Interviewer: The target is a DUF3841 domain-containing protein from Bacillales: MGTFWTIQSIEKWQEVKDIGYLTGAYDYVWPEFIEPYQWMVQQMKSRIKDCNQEDAPIWLWTERPDLRRSGHLGKGERGVLLKVDIDDKRVLLSDFQAWHFVLDGTYCNVEAKEDSELNLSSESIQRSWEKIFDLNYLYNHPEWGDCVIQGVTCNVFLHEITLEKEFISR

The starting nanobody, numbered sequentially, is: EVQLVESGGGLVQPGGSLTLSCAASGSIPRRSPMAWYRQAPGKKRELVAGILYSGRTNYADSVKGRFTISRDNAKNSVYLQMNSLRAEDTAVYYCAVEPYGPLESYHWGQGTLVTVSS

Every structure and change in binding here is a prediction, not a measurement.

Tell me if N58Y compromises binding.

Designer: Yes, predicted binding weakens. In CDR2, N58 hydrogen-bonds to target E32. Losing that bond may matter, but the variant cannot be placed reliably, so the cause is uncertain.

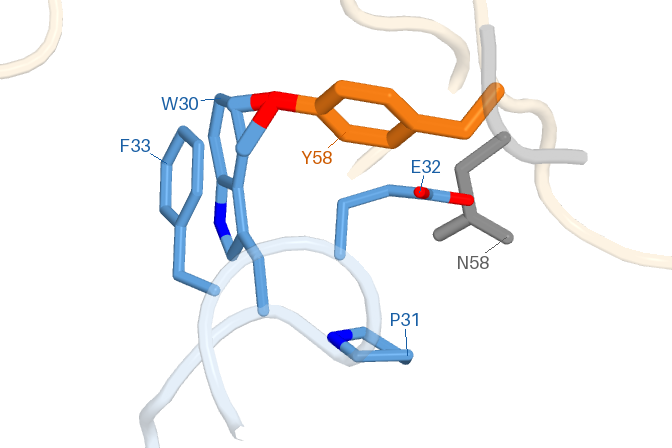
N58Y near target W30, E32 and F33, with the old side chain gray, the new orange and target residues blue. Throughout, dashed lines are the polar contacts of just the one model drawn; the discussion ignores those that don't recur across predictions.

Interviewer: Is P29F a favourable substitution?

Designer: Yes, highly favourable in the prediction. In CDR1, proline touches target F96, while phenylalanine reaches both F96 and Q97, probably burying more surface. This becomes the parent sequence.

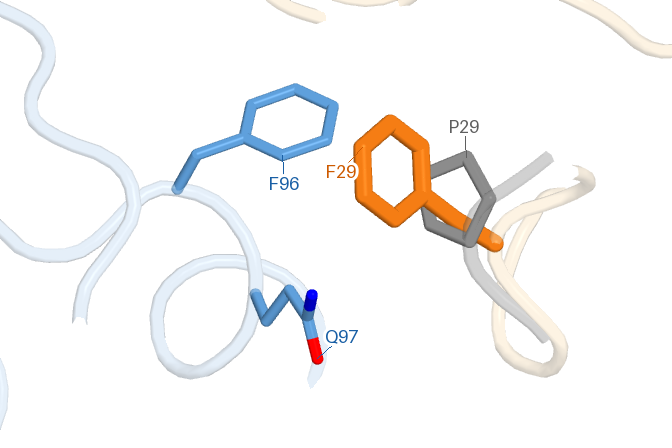
P29F beside target F96 and Q97.

Interviewer: Rank L52N+Y100W against the parent sequence.

Designer: The parent is predicted to bind far more strongly. Its L52 and Y100 both rest against target W30 and F33, and Y100 also hydrogen-bonds to W30. Asparagine may be too polar or tryptophan too bulky, but the variant has no dependable pose to judge from.

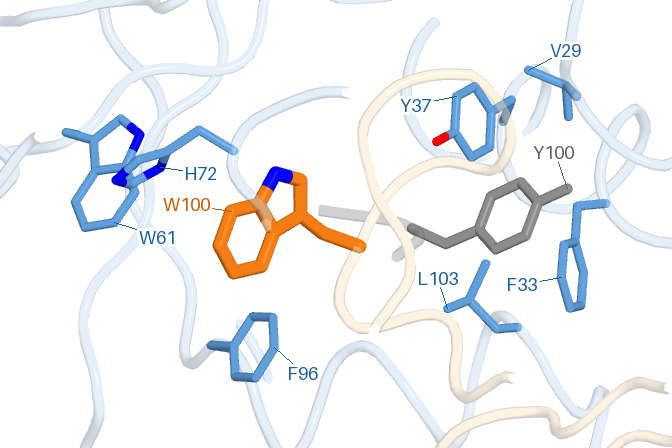
Y100W laid onto the parent's pose, near target F33, Y37 and L103.

Interviewer: How does binding shift, if at all, with N58Y+P102A+L103D?

Designer: It is predicted to shift upward, and all three carry forward. Binder Y58 lies against target W30 and E32. In CDR3, A102 adds a backbone hydrogen bond to target Q150, while D103 keeps contact with target W61 and F96 and gains a salt bridge to R69. Since N58Y alone fares worse on the starting design, the CDR3 pair probably supplies the gain.

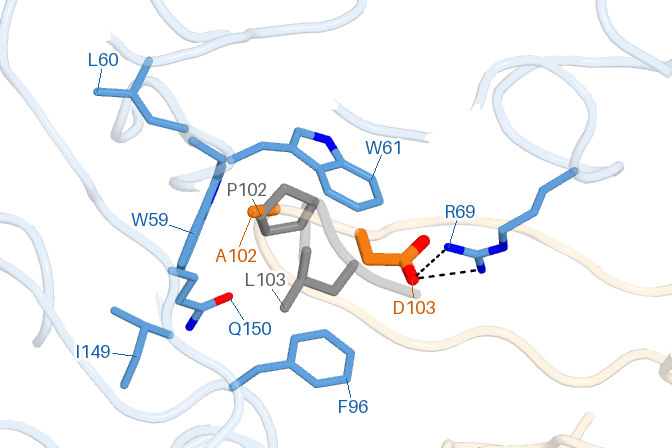
P102A+L103D among target W61, R69, F96 and Q150.

Interviewer: Does A102P+D103G+E104Q improve or worsen binding?

Designer: It greatly worsens predicted binding. Binder P102, which has no backbone NH, loses the hydrogen bonds to target W61 and Q150. Glycine gives up the salt bridge to target R69, and glutamine drops a hydrogen bond to target Y37.

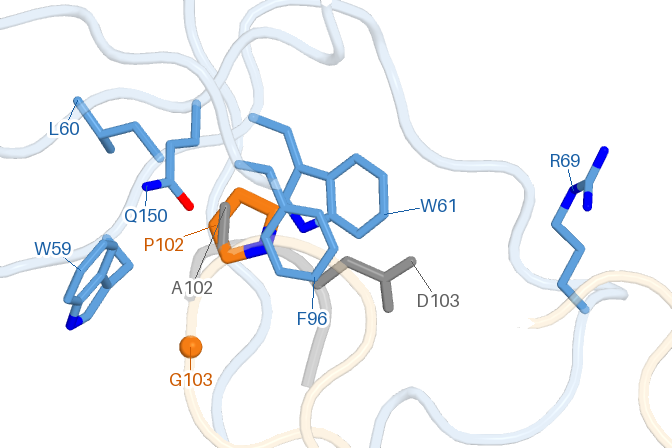
A102P+D103G near target W61, R69 and Q150.

Interviewer: Does A102P+D103G alone compromise binding?

Designer: Yes, severely, as modelled. The same backbone bonds and salt bridge vanish, and the binder shifts position. The damage therefore doesn't require E104Q.

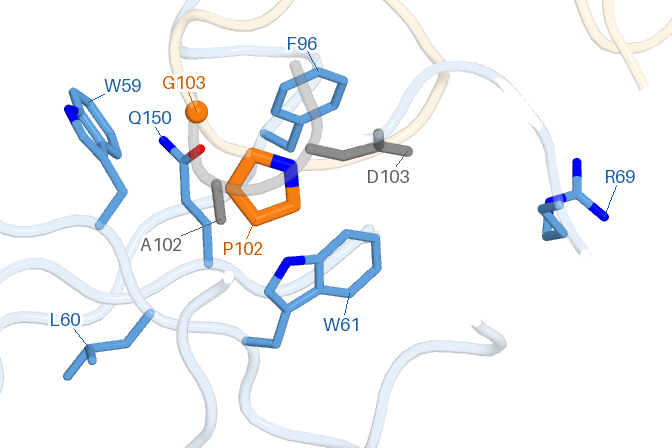
A102P+D103G with target W59, W61, R69 and Q150.

Interviewer: Is L52K+Y58L+Y100S favourable?

Designer: No, it is predicted to be unfavourable. Lysine gains a hydrogen bond to the backbone of target L103, and leucine still touches target W30 and E32. Serine, however, loses the tyrosine's contacts with target W30 and Y37, plausibly leaving that aromatic patch underfilled.

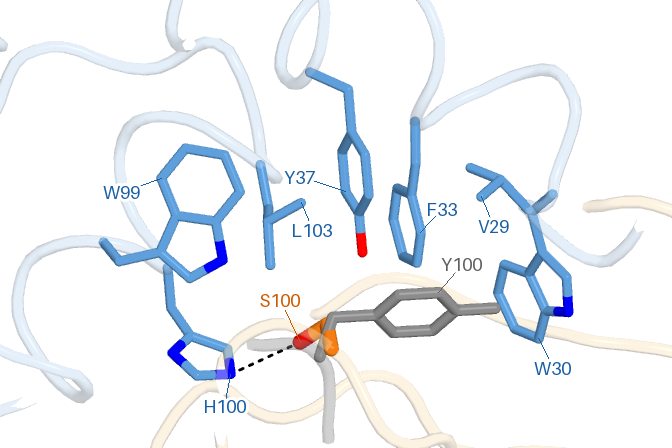
Y100S among target W30, F33, Y37 and L103.

Interviewer: Which ranks higher, L52D+Y100F or the parent sequence?

Designer: The parent, by a wide predicted margin. Binder D52 brings negative charge close to target E32 and D104, which probably repel it. Binder F100 keeps much of the ring packing but, lacking a hydroxyl, loses the hydrogen bond to target W30. Either could contribute.

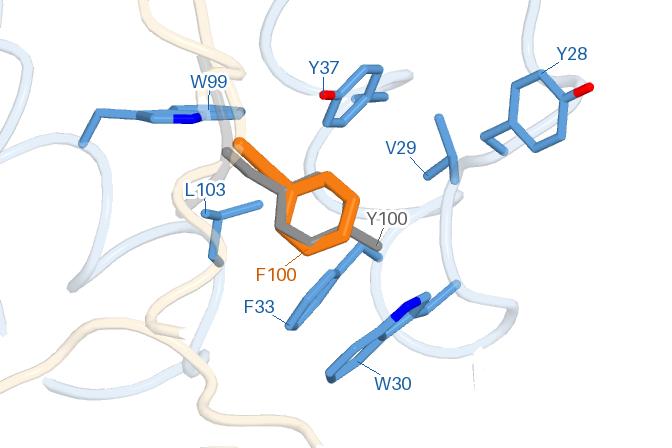
Y100F beside target W30, F33 and Y37.

Interviewer: How does binding shift with G101Y+Y106E?

Designer: Sharply downward, by prediction, with no reliable pose. Binder G101 sits near target W59, F96 and W99, where a tyrosine may not fit. Binder Y106 bonds to target G71 backbone to backbone, which glutamate could in principle preserve, though it may share the blame.

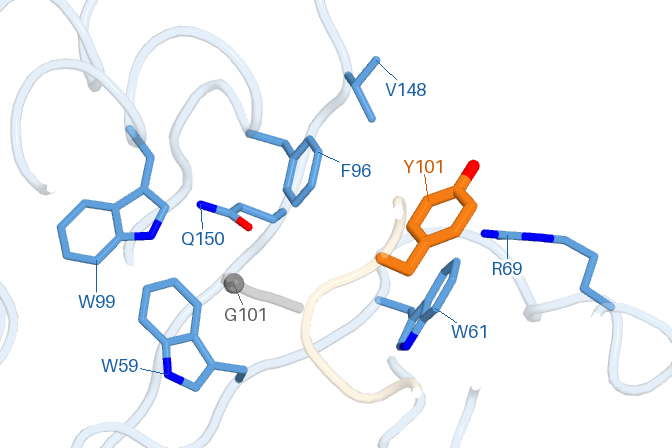
G101Y laid onto the parent's pose, among target W59, F96 and W99.

Interviewer: Does S32N+P33I improve or worsen binding?

Designer: It worsens computed binding. Binder residue 32 only grazes target H100 either way, while I33 keeps target F33 and trades W30 for H100 and L103. Binder Y100 loses a backbone bond to target H100, but the contacts offer no clear cause.

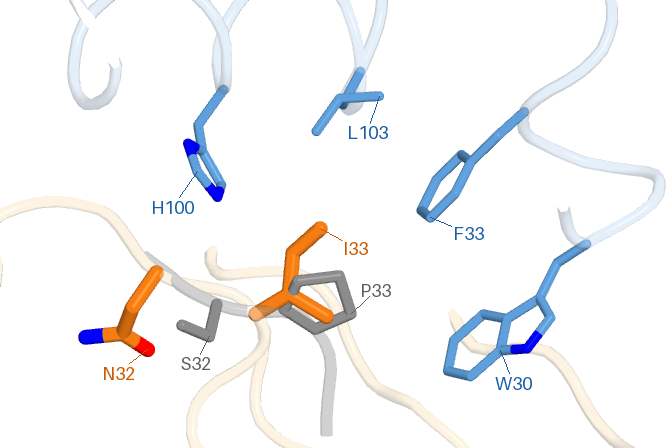
S32N+P33I near target W30, F33, H100 and L103.

Interviewer: Tell me if M34F+Y100P+G101P compromises binding.

Designer: Yes, the predicted loss is large, and no trustworthy pose emerges. Binder M34 hardly meets the target, so replacing it might act through the fold. Consecutive prolines remove the Y100 ring and may distort a backbone that bonds to target H100.

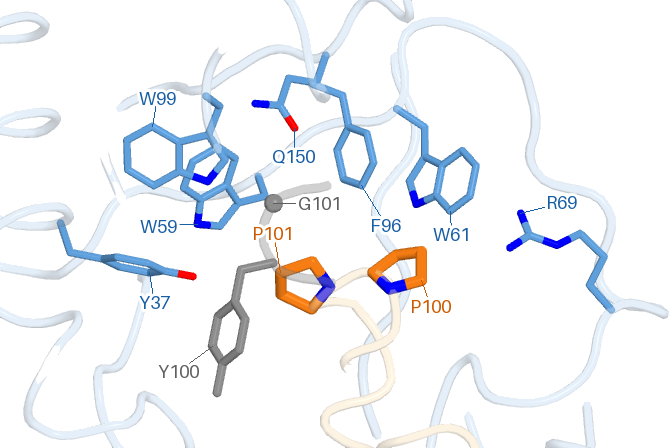
Y100P+G101P laid onto the parent's pose, near target Y37, W59 and W99.

Interviewer: Is L52F+Y106K favourable?

Designer: Yes, the prediction favours it, and both join the parent sequence. Binder F52 keeps target F33 and D104 and adds L103, suggesting that the ring fills this partly hydrophobic patch better. Binder K106 preserves the backbone bond to target G71. Their separate contributions are unknown.

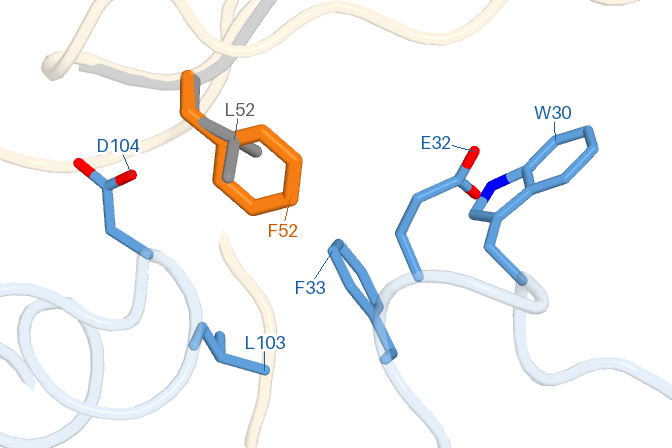
L52F beside target F33, L103 and D104.

Interviewer: Rank Y53R+T57A against the parent sequence.

Designer: The variant appears stronger in the prediction and becomes the parent. Neither position makes much contact, so the reason is unclear. Binder R53 brushes target D104 and E114, where its positive charge may help, while A57 loses a faint contact with target E32.

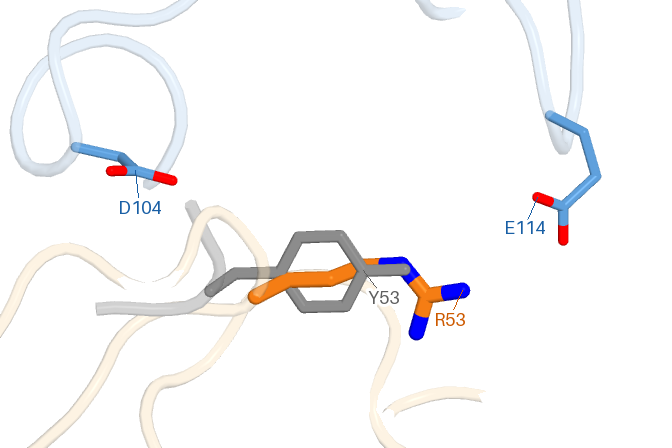
Y53R near target D104 and E114.

Interviewer: Does binding shift with P99T+E104A?

Designer: It is expected to shift downward. Threonine touches target F96 as proline does, and binder residue 104 stays peripheral. Binder Y100 loses its hydrogen bond to target W30, perhaps because proline helps shape CDR3.

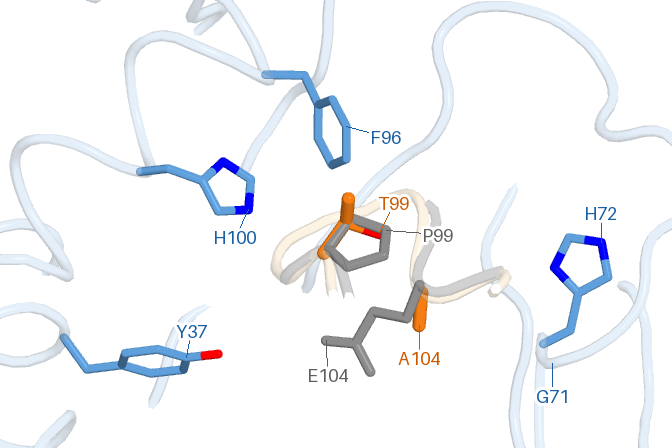
P99T+E104A near target G71, H72 and F96.

Interviewer: Does R53Y+P99T improve or worsen binding?

Designer: It worsens modelled binding, although threonine adds contact with target H100. Tyrosine removes the positive charge near target D104 and E114. Both variants containing P99T fare worse, but neither isolates it.

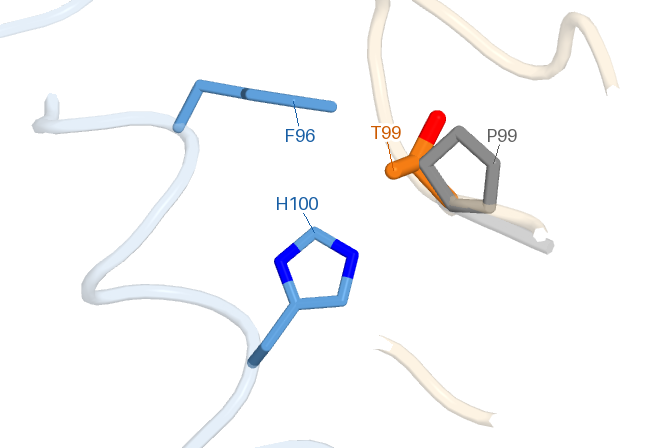
P99T beside target F96 and H100.

Interviewer: Does S32P+P33I compromise binding?

Designer: No, it strengthens predicted binding, and both are kept. Proline gives up serine's hydrogen bonds to target Q97, but isoleucine meets target F33, and binder F29 gains contacts with target F96, Q97 and H100. Moving the proline may reshape CDR1. P33I fares worse alongside S32N in an earlier parent, so context seems to matter.

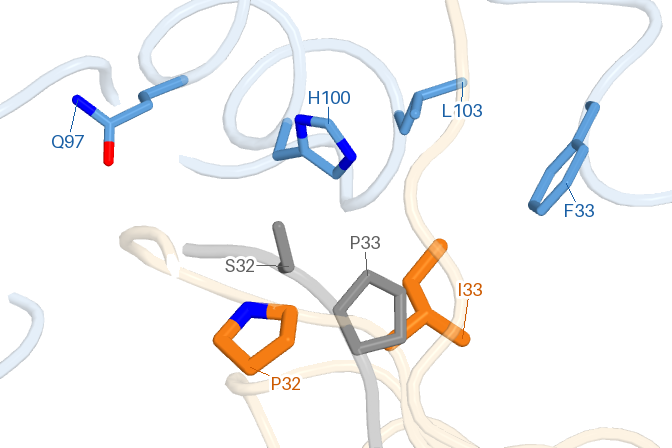
S32P+P33I near target F33, Q97 and H100.

Interviewer: Is Y58N+A102P+D103L favourable?

Designer: No, it is predicted to be strongly unfavourable. Asparagine regains its hydrogen bond to target E32, but proline forfeits the backbone bonds to target W61 and Q150. Leucine still touches target W61 and F96, yet cannot form the salt bridge to R69.

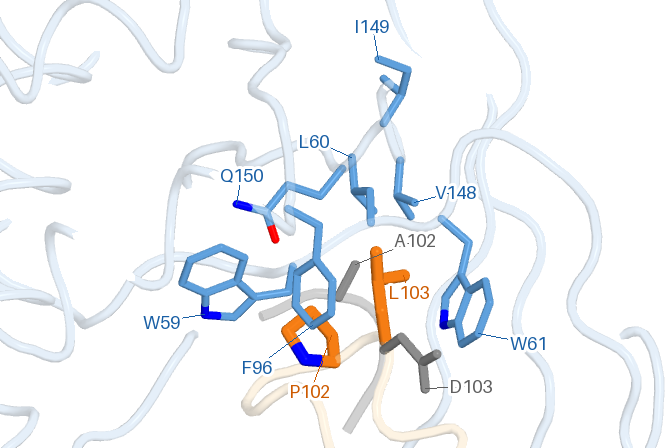
A102P+D103L among target W59, W61, F96 and Q150.

Interviewer: Which design is best overall?

Designer: The one carrying P29F+S32P+P33I+L52F+Y53R+T57A+N58Y+P102A+L103D+Y106K. It has a confidently modelled interface and is predicted to bind far better than the start: EVQLVESGGGLVQPGGSLTLSCAASGSIFRRPIMAWYRQAPGKKRELVAGIFRSGRAYYADSVKGRFTISRDNAKNSVYLQMNSLRAEDTAVYYCAVEPYGADESKHWGQGTLVTVSS

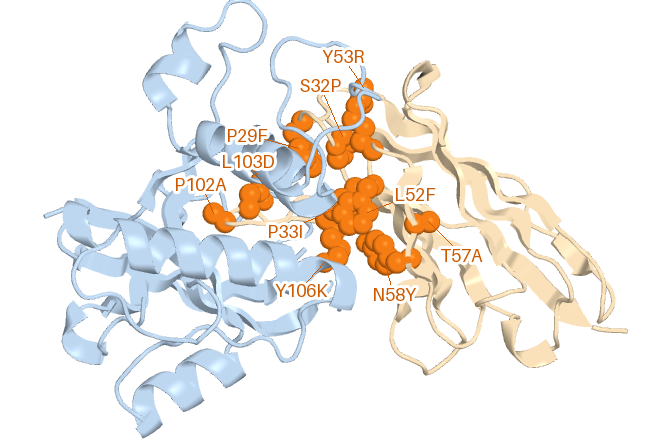
The final complex, with the target pale blue, the binder pale orange and side chains that differ from the start as orange spheres.

Interviewer: What does this target want from a binder?

Designer: The predictions favour aromatic packing supported by complementary charge. In CDR3, that means tyrosine at 100 against target W30, F33 and L103, alanine at 102 with its backbone bonded to target W61 and Q150, and aspartate at 103 facing target R69. Proline at 99 and glycine at 101 seem worth keeping.

In CDR1, they favour phenylalanine at 29 against target F96 and Q97, the only gain traced to a single substitution, along with the P32 and I33 pair. Binder R30 forms a salt bridge with target D146, as binder R31 does with target D104 and D115. In CDR2, they favour a hydrophobic ring at 52 and probably a positive charge at 53.

They disfavour variants with asparagine or a charge at binder position 52, replacements for Y100, bulk or proline at 101, or proline at 102 combined with loss of D103. These warnings all come from combined substitutions, so each is an inference.